# Mutating an antibody Fv against an HPt domain protein

The target was the HPt (histidine-containing phosphotransfer) domain-containing protein from Tindallia californiensis.

Target sequence: MVMIDIERFMNEAEIDQETARELYGLFLDDLVQQKDSLEKQIRMKDVSEICRTVHSIKGIAGTYYACQLEKKAAFVERVILSRELFPADQCDALLEEIIKTIHDTKMIMER

Starting Fv, numbered sequentially along each chain: VH: EVQLLESGGGLVQPGGSLRLSCAASGFLDLFKSVNWVRQAPGKGLEWVSSIDSDGDDTYYADSVKGRFTISRDNSKNTLYLQMNSLRAEDTAVYYCAGEKGSLGRAVWGQGTTVTVSS VL: DIQMTQSPSSLSASVGDRVTITCRSSQRIGNDLNWYQQKPGKAPKLLIFVADELESGVPSRFRGSGSETDFTLTISGLQPEDSATYYCQQLFDYPWTFGGGTKVEIK

Predicted starting complex, target first:
């Protein structure tokens, strides 16, 4: 399964592979920072901040064609907006997808 | 769901050494920490050692400091416990446990038995 | 080190009873406490995490409560399959420590 559609990113942005790698470096940095923020927010059960962070992750995942991450973030956002309960399972599943996307992004940058 | 499988247990004489392995069915980096927990026959659970997802921080129970070494090989998605200078009181089932997410939820392996006896 | 004092060490109760197990930490640990169920020959099974959140697939008769230093696992309507040993675990700081366990037996 393709976690990141780099060919589509390159085609839509009309850039070469070297430039795409540099931009995915920025994506990686942002995703790591968002992961750290999200982990703290989840531990505090801060549903409002979790929602804001998940929304941000959804946006950047879409921009960089990280399709599975975008789908998982969108799902968690919908669960939070439709409920008032702390979504422990969905938050941990999103953290898992973030980690997988970080791994795939690092592989892209090494190619 | 990531699964954990321990191996390397067996019978060993006091003063001997064993190396335990814990193979993950997915990325070991999915765990915030990976841990060894043991249980002596008829006794409770005892945390033995941890290694954080960041890779450099290791932690040990006082009972094993200086004798046991935890390590991991992310390319093989495998956690190790090198056990040296084994004593009878190290006889136990050794579990591998991975902390997923940020809420302290853990995935446990089925355990591997270490028996230290003459 | 954070010591976890669990009580009682054993109890015997009838099907349908309410059972209460307590765990006390030697210092404040927020909500960084798990409860496990363990049956003979099996790995521990997570029941409750972050003091009061029920793990998926765990029956609703199990309930966790408490914070900081005093924590409780309650089983309402004890069932025969609940015969097991129960452990609390703090995850606030290393070394992570477990309570001494509570063996629950069915009369």
């Amino acid at each position: 399964m393709v976690m990141i559609d780099i060919e589509r990113f390159m085609n839509e942005a009309e850039i070469d592979q070297e430039t795409a790698r540099e931009l995915y470096g920025l994506f990686l940095d942002d995703l790591v920072q968002q992961k750290d923020s999200l982990e703290k927010q989840i531990r505090m059960k801060d549903v409002s901040e979790i929602c804001r962070t998940v929304h941000s992750i959804k946006g950047i995942a879409g921009t960089y064609y990280a399709c599975q991450l975008e789908k998982k973030a969108a799902f968690v956002e919908r669960v939070i907006l439709s409920r008032e309960l702390f979504p422990a399972d969905q938050c941990d599943a999103l953290l898992e997808e973030i980690i997988k996307t970080i791994h795939d992004t690092k592989m892209i940058m090494e190619r | 769901e990531v699964q954990l499988l321990e191996s390397g247990g067996g019978l060993v004489q006091p003063g001997g050494s064993l190396r335990l392995s814990c193979a993950a069915s997915g990325f070991l980096d999915l765990f915030k920490s990976v841990n060894w927990v043991r249980q002596a026959p008829g006794k409770g659970l005892e945390w033995v050692s941890s290694i954080d997802s960041d890779g450099d921080d290791t932690y040990y129970a006082d009972s094993v400091k200086g004798r046991f070494t935890i390590s991991r090989d992310n390319s093989k998605n495998t956690l190790y416990l090198q056990m040296n200078s084994l004593r009878a009181e190290d006889t136990a089932v050794y579990y591998c446990a991975g902390e997923k997410g940020s809420l302290g939820r853990a995935v446990w392996g089925q355990g591997t038995t270490v028996t230290v006896s003459s | 080190d954070i010591q976890m004092t669990q009580s009682p060490s054993s109890l015997s109760a009838s099907v349908g009873d309410r059972v209460t197990i307590t765990c006390r930490s030697s210092q404040r640990i927020g909500n960084d406490l798990n409860w496990y169920q363990q049956k003979p020959g099996k790995a521990p099974k997570l029941l409750i995490f972050v003091a009061d959140e029920l793990e998926s697939g765990v029956p609703s008769r199990f309930r966790g409560s408490g914070s900081e230093t005093d924590f409780t696992l309650t089983i309402s309507g004890l069932q025969p399959e609940d015969s097991a040993t129960y452990y609390c675990q703090q995850l606030f700081d290393y070394p992570w420590t477990f309570g001494g366990g509570t063996k629950v037996e069915i009369k």

All structures and changes in binding described here were computed, and none was checked by experiment.

## 1. VH Ser102Phe

VH Ser102Phe produced a large predicted loss. The serine, in CDR-H3, had rested against target Glu39, and with phenylalanine the complex could not be modelled reliably. The site probably had too little room for an aromatic ring.

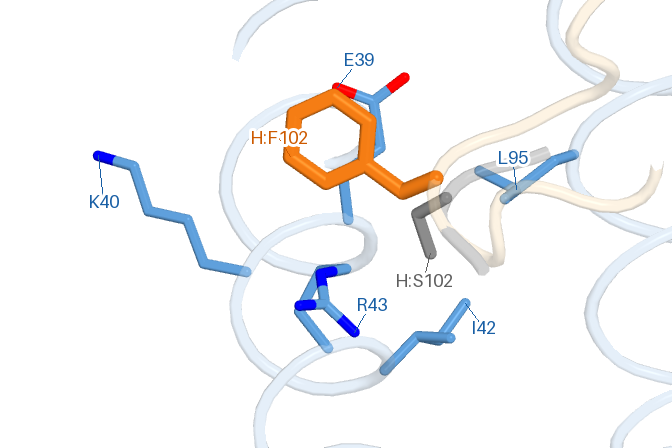
VH Ser102Phe near target Glu39, Ile42 and Arg43, with the old side chain gray, the new one orange and target residues blue. Only one of the repeated predictions is pictured each time, with dashes for its possible hydrogen bonds; the text counts only contacts that most of the models share.

## 2. VH Ser102Ala

With VH Ser102Ala, predicted affinity rose. Alanine kept the contact with target Glu39, added packing against Ile42, and hydrogen-bonded through its backbone to target Arg43 and Asp92. Removing the hydroxyl plausibly let a small nonpolar group settle against the isoleucine.

VH Leu103 and Arg105 also gained packing against target Asp92 and Asp89, respectively, although VH Asp29 lost its hydrogen bond to target His103. This candidate became the baseline.

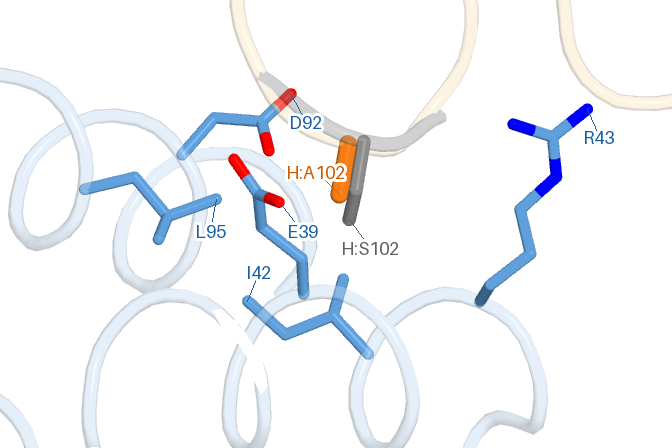
VH Ser102Ala among target Glu39, Ile42, Arg43 and Asp92.

## 3. VH Lys100Arg + VH Gly104Gln + VL Asp32Tyr

VH Lys100Arg + VH Gly104Gln + VL Asp32Tyr came out behind in the prediction. Arginine preserved the lysine's salt bridge to target Glu96, and glutamine hydrogen-bonded to target Arg43, which glycine had only grazed. Tyrosine replaced the aspartate's salt bridge to that same Arg43 with a hydrogen bond and packing. Losing the charge pair may have outweighed the new contacts, but the mutations were not tested separately.

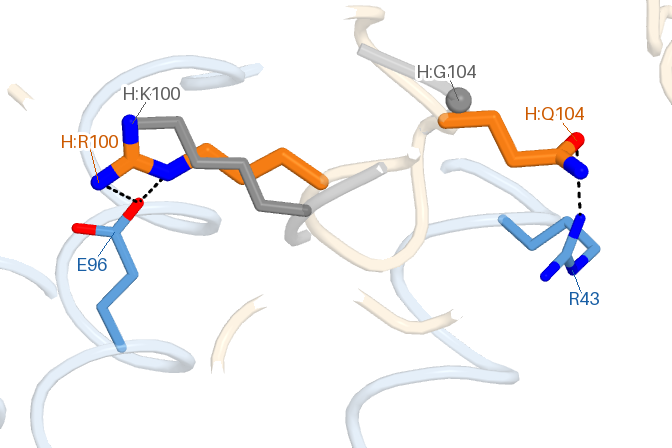
VH Lys100Arg + VH Gly104Gln with target Arg43 and Glu96.

## 4. VH Lys100Phe + VH Arg105Gln + VL Asp52Trp

VH Lys100Phe + VH Arg105Gln + VL Asp52Trp made a far poorer predicted binder. The old side chains had all formed salt bridges: VH Lys100 to target Glu96, VH Arg105 to target Asp89 and Asp92, and VL Asp52 to target Lys45. No dependable binding geometry emerged, possibly because the neutral replacements removed so much charge complementarity at once.

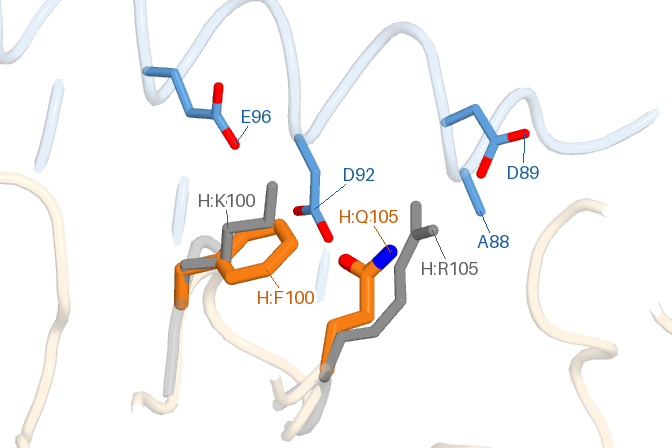
VH Arg105Gln + VH Lys100Phe laid onto the baseline pose, near target Asp89, Asp92 and Glu96.

## 5. VH Leu30Asn + VH Gly101Lys + VL Asn31Trp

Predicted affinity fell sharply with VH Leu30Asn + VH Gly101Lys + VL Asn31Trp. The leucine had packed against target Glu96, Ile99 and Lys100, while the glycine had brushed target Asp92 and Leu95, and the asparagine target Arg43. The new arrangement was too uncertain to interpret. Lost hydrophobic packing and crowding by the larger residues were both plausible causes.

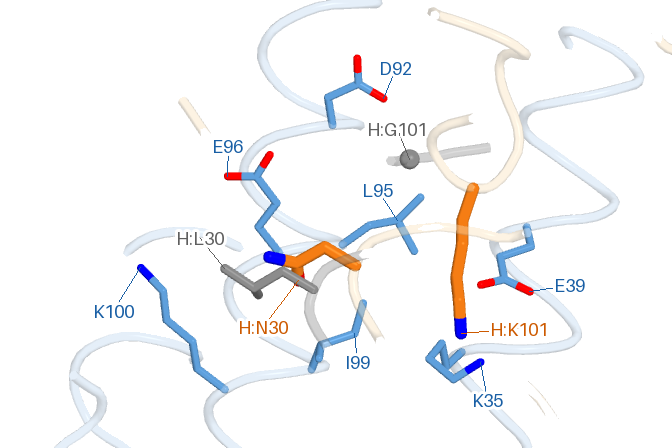
VH Gly101Lys + VH Leu30Asn with target Asp92, Leu95, Glu96, Ile99 and Lys100.

## 6. VH Arg105Tyr + VL Asn31Trp + VL Asp32Gln

The predicted effect of VH Arg105Tyr + VL Asn31Trp + VL Asp32Gln was strongly negative. The mutations removed the charges that had paired with target Asp89, Asp92 and Arg43, and put a bulky ring in CDR-L1. Either change could have mattered, but the antibody could not be placed with enough certainty to tell.

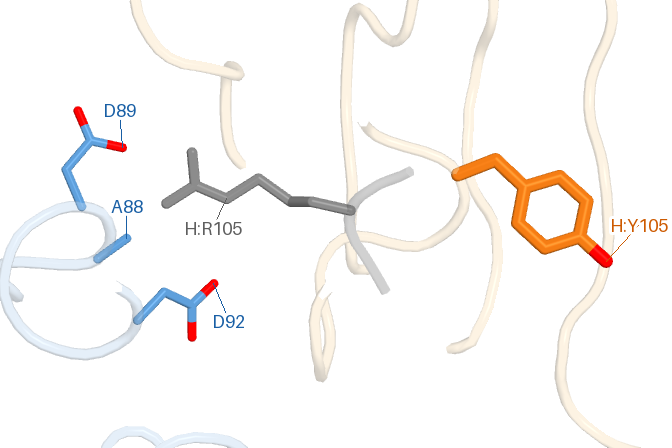
VH Arg105Tyr superimposed on the baseline pose, beside target Ala88, Asp89 and Asp92.

## 7. VH Ser53Arg + VH Lys100Arg + VL Asn31Asp

VH Ser53Arg + VH Lys100Arg + VL Asn31Asp came out ahead in the prediction. In CDR-H2, where serine had made no lasting contact, VH Arg53 formed a salt bridge to target Glu39. VL Asp31 turned a glancing contact with target Arg43 into a salt bridge, and VH Arg100 maintained the pairing with target Glu96.

The new charge pairs apparently outweighed possible repulsion between VH Arg53 and target Lys35, and between VH Asp54 and target Asp36 and Glu39. No mutation could be credited alone, and all three entered the baseline.

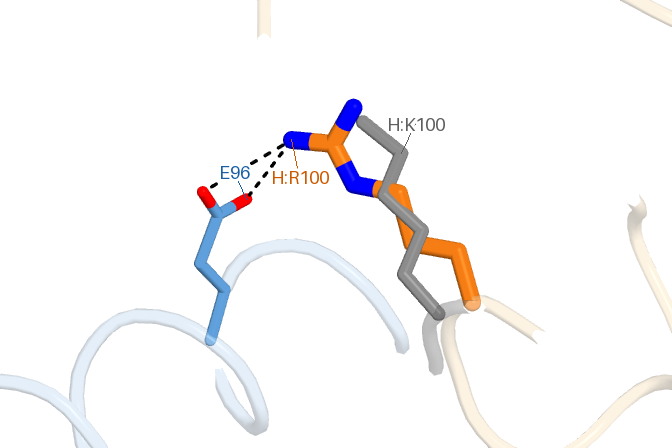
VH Lys100Arg beside target Glu96.

## 8. VH Leu103Pro + VL Asp32Gln + VL Ser56Phe

VH Leu103Pro + VL Asp32Gln + VL Ser56Phe led to a large predicted loss. The leucine had lain against target Ile42, Arg43 and Ala88, the aspartate had paired with target Arg43, and the serine had skimmed target Asp89. Without a trustworthy model of the new complex the cause remained open, though proline may have distorted CDR-H3 while glutamine removed a useful charge.

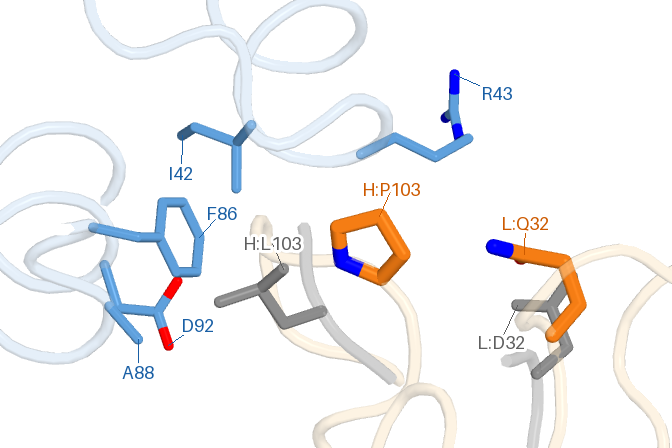
VH Leu103Pro + VL Asp32Gln near target Ile42, Arg43, Phe86 and Ala88.

## 9. VH Gly101Tyr

VH Gly101Tyr finished far behind the baseline in the prediction. Glycine had scarcely reached the target, whereas tyrosine packed against its Asp92, Leu95, Glu96 and Ile99. However, neighboring VH Ala102 lost its backbone hydrogen bond to target Asp92. The loop may have needed glycine's small size or flexibility to sit closely, something extra packing could not replace.

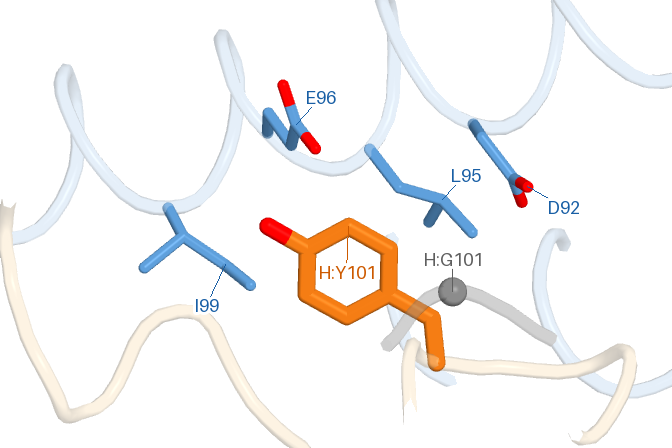
VH Gly101Tyr with target Asp92, Leu95, Glu96 and Ile99.

## 10. VH Asp29Ile + VL Glu53Asp + VL Ser56Lys

The candidate carrying VH Asp29Ile + VL Glu53Asp + VL Ser56Lys was a poorer predicted binder. Isoleucine packed against target Ile99 and His103 but gave up the hydrogen bond to that histidine. VL Asp53 kept the salt bridge to target Lys45, and VL Lys56 stayed peripheral. Despite some new packing elsewhere, VH Phe27 lost contact with target His103, as did VL Phe49 with target Ala88. These mixed changes pointed to no single cause.

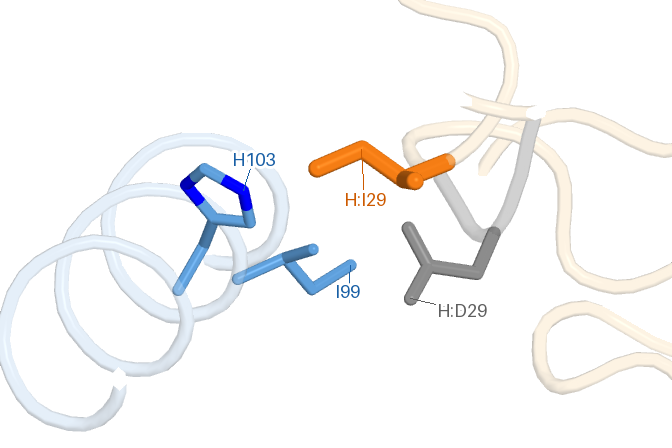
VH Asp29Ile beside target Ile99 and His103.

## 11. VH Ala102Ser

The reversion VH Ala102Ser had a negative predicted effect. Serine still touched target Glu39 and hydrogen-bonded to its backbone, but the packing against target Ile42 and the backbone bond to target Asp92 disappeared. As in candidate 2, a small nonpolar side chain seemed to suit this site better.

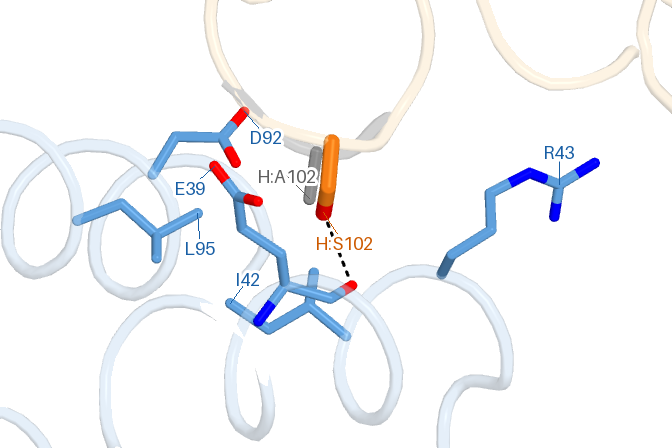
VH Ala102Ser among target Glu39, Ile42 and Asp92.

## 12. VH Ala102Ser + VL Asp32Tyr

With VH Ala102Ser + VL Asp32Tyr, predicted affinity fell. This time serine retained the backbone bond to target Asp92 but again missed Ile42, making that packing the more consistent explanation for alanine's advantage. Tyrosine exchanged the salt bridge to target Arg43 for a hydrogen bond and packing, and VL Glu53 lost its bridge to target Lys45. The tyrosine's own effect could not be separated.

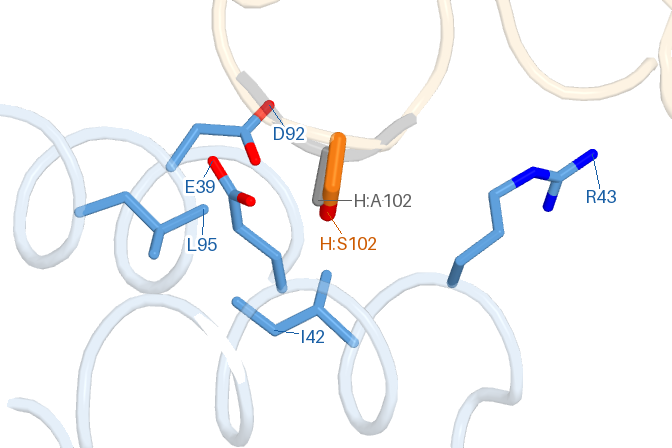
VH Ala102Ser with target Glu39, Ile42, Arg43 and Asp92.

## 13. VH Arg105Ser + VL Phe49Met

VH Arg105Ser + VL Phe49Met gave a much poorer predicted binder. Neither new residue engaged the target consistently, so the arginine's salt bridges to target Asp89 and Asp92 vanished along with the framework phenylalanine's packing against target Ala88. Together with candidates 4 and 6, this suggested that VH Arg105 was an anchor, although it was never mutated alone.

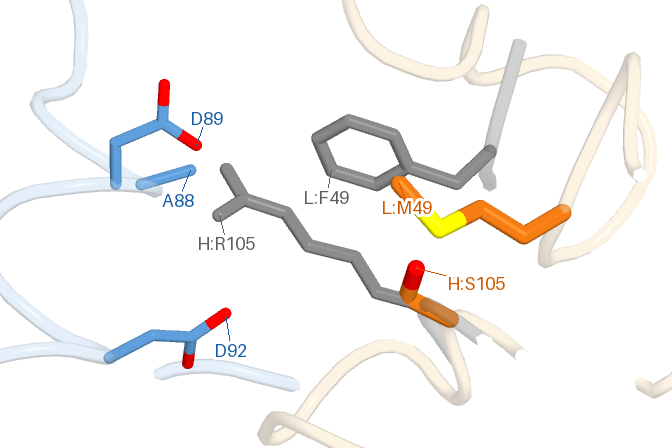
VH Arg105Ser + VL Phe49Met near target Ala88, Asp89 and Asp92.

## 14. VH Leu30Gly

VH Leu30Gly brought a predicted loss. Leucine had covered target Glu96 and Ile99, while glycine only grazed the isoleucine. Contacts shifted elsewhere too, with target Lys45 pairing with VL Asp31 instead of VL Glu53, but the simplest inference was that this CDR-H1 position needed hydrophobic bulk.

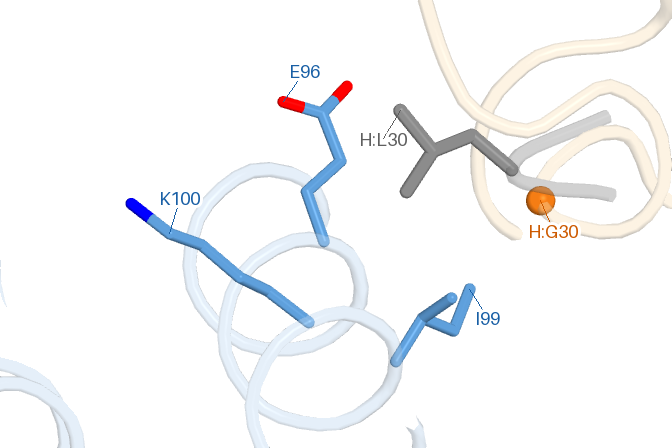
VH Leu30Gly with target Glu96, Ile99 and Lys100.

## 15. VH Leu30Phe + VH Gly104Lys

VH Leu30Phe + VH Gly104Lys yielded a predicted gain. Phenylalanine kept the packing against target Glu96 and Ile99 and extended it to target Lys100, while the new lysine only brushed target Arg43. VH Phe27 also reached target Lys100, and VL Ser56 hydrogen-bonded to target Asp89. Broader CDR-H1 packing was a plausible cause, but neither mutation was isolated. Both were carried forward.

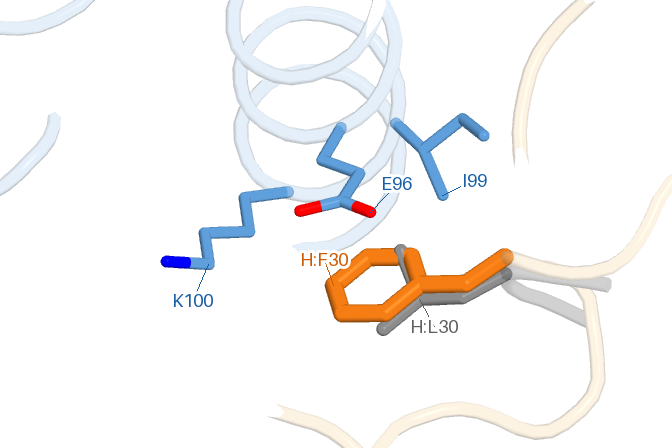
VH Leu30Phe with target Glu96, Ile99 and Lys100.

## The resulting design and what the predictions favored

Candidate 15 was the best design overall and a far better predicted binder than the start. It carried VH Leu30Phe + Ser53Arg + Lys100Arg + Ser102Ala + Gly104Lys, together with VL Asn31Asp.

Final sequence: VH: EVQLLESGGGLVQPGGSLRLSCAASGFLDFFKSVNWVRQAPGKGLEWVSSIDRDGDDTYYADSVKGRFTISRDNSKNTLYLQMNSLRAEDTAVYYCAGERGALKRAVWGQGTTVTVSS VL: DIQMTQSPSSLSASVGDRVTITCRSSQRIGDDLNWYQQKPGKAPKLLIFVADELESGVPSRFRGSGSETDFTLTISGLQPEDSATYYCQQLFDYPWTFGGGTKVEIK

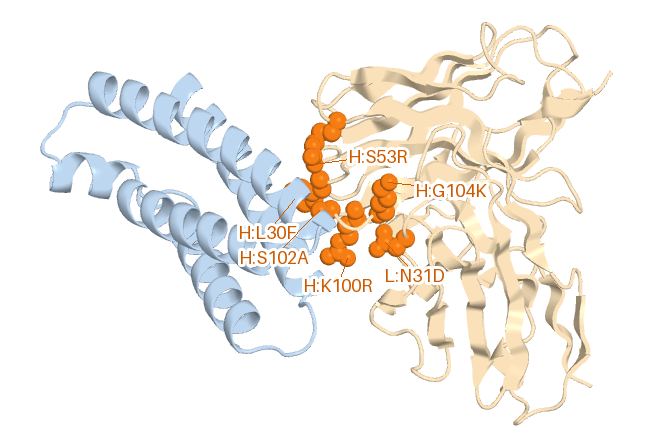
The whole final complex, with the target pale blue, the binder pale orange and side chains that differ from the start as orange spheres.

The predictions favored a closely fitting CDR-H3, with glycine at VH 101 and alanine at VH 102 against target Ile42. They also favored a large hydrophobic residue at VH 30 against target Glu96, Ile99 and Lys100. Single mutations gave evidence at each of these positions.

Combined mutations suggested a need for complementary charges around that packing. Basic residues at VH 53, 100 and 105 faced target Glu39, Glu96 and the Asp89–Asp92 pair, respectively. Acidic residues at VL 31 and 32 faced target Arg43, and another at VL 53 faced target Lys45. VH Asp29, VH Leu103 and VL Phe49 also appeared worth keeping.

The changes to avoid, according to the predictions, were bulky residues at VH 101 or 102, serine at VH 102, loss of the hydrophobic side chain at VH 30, and combinations that neutralized VH Arg105 or VL Asp32.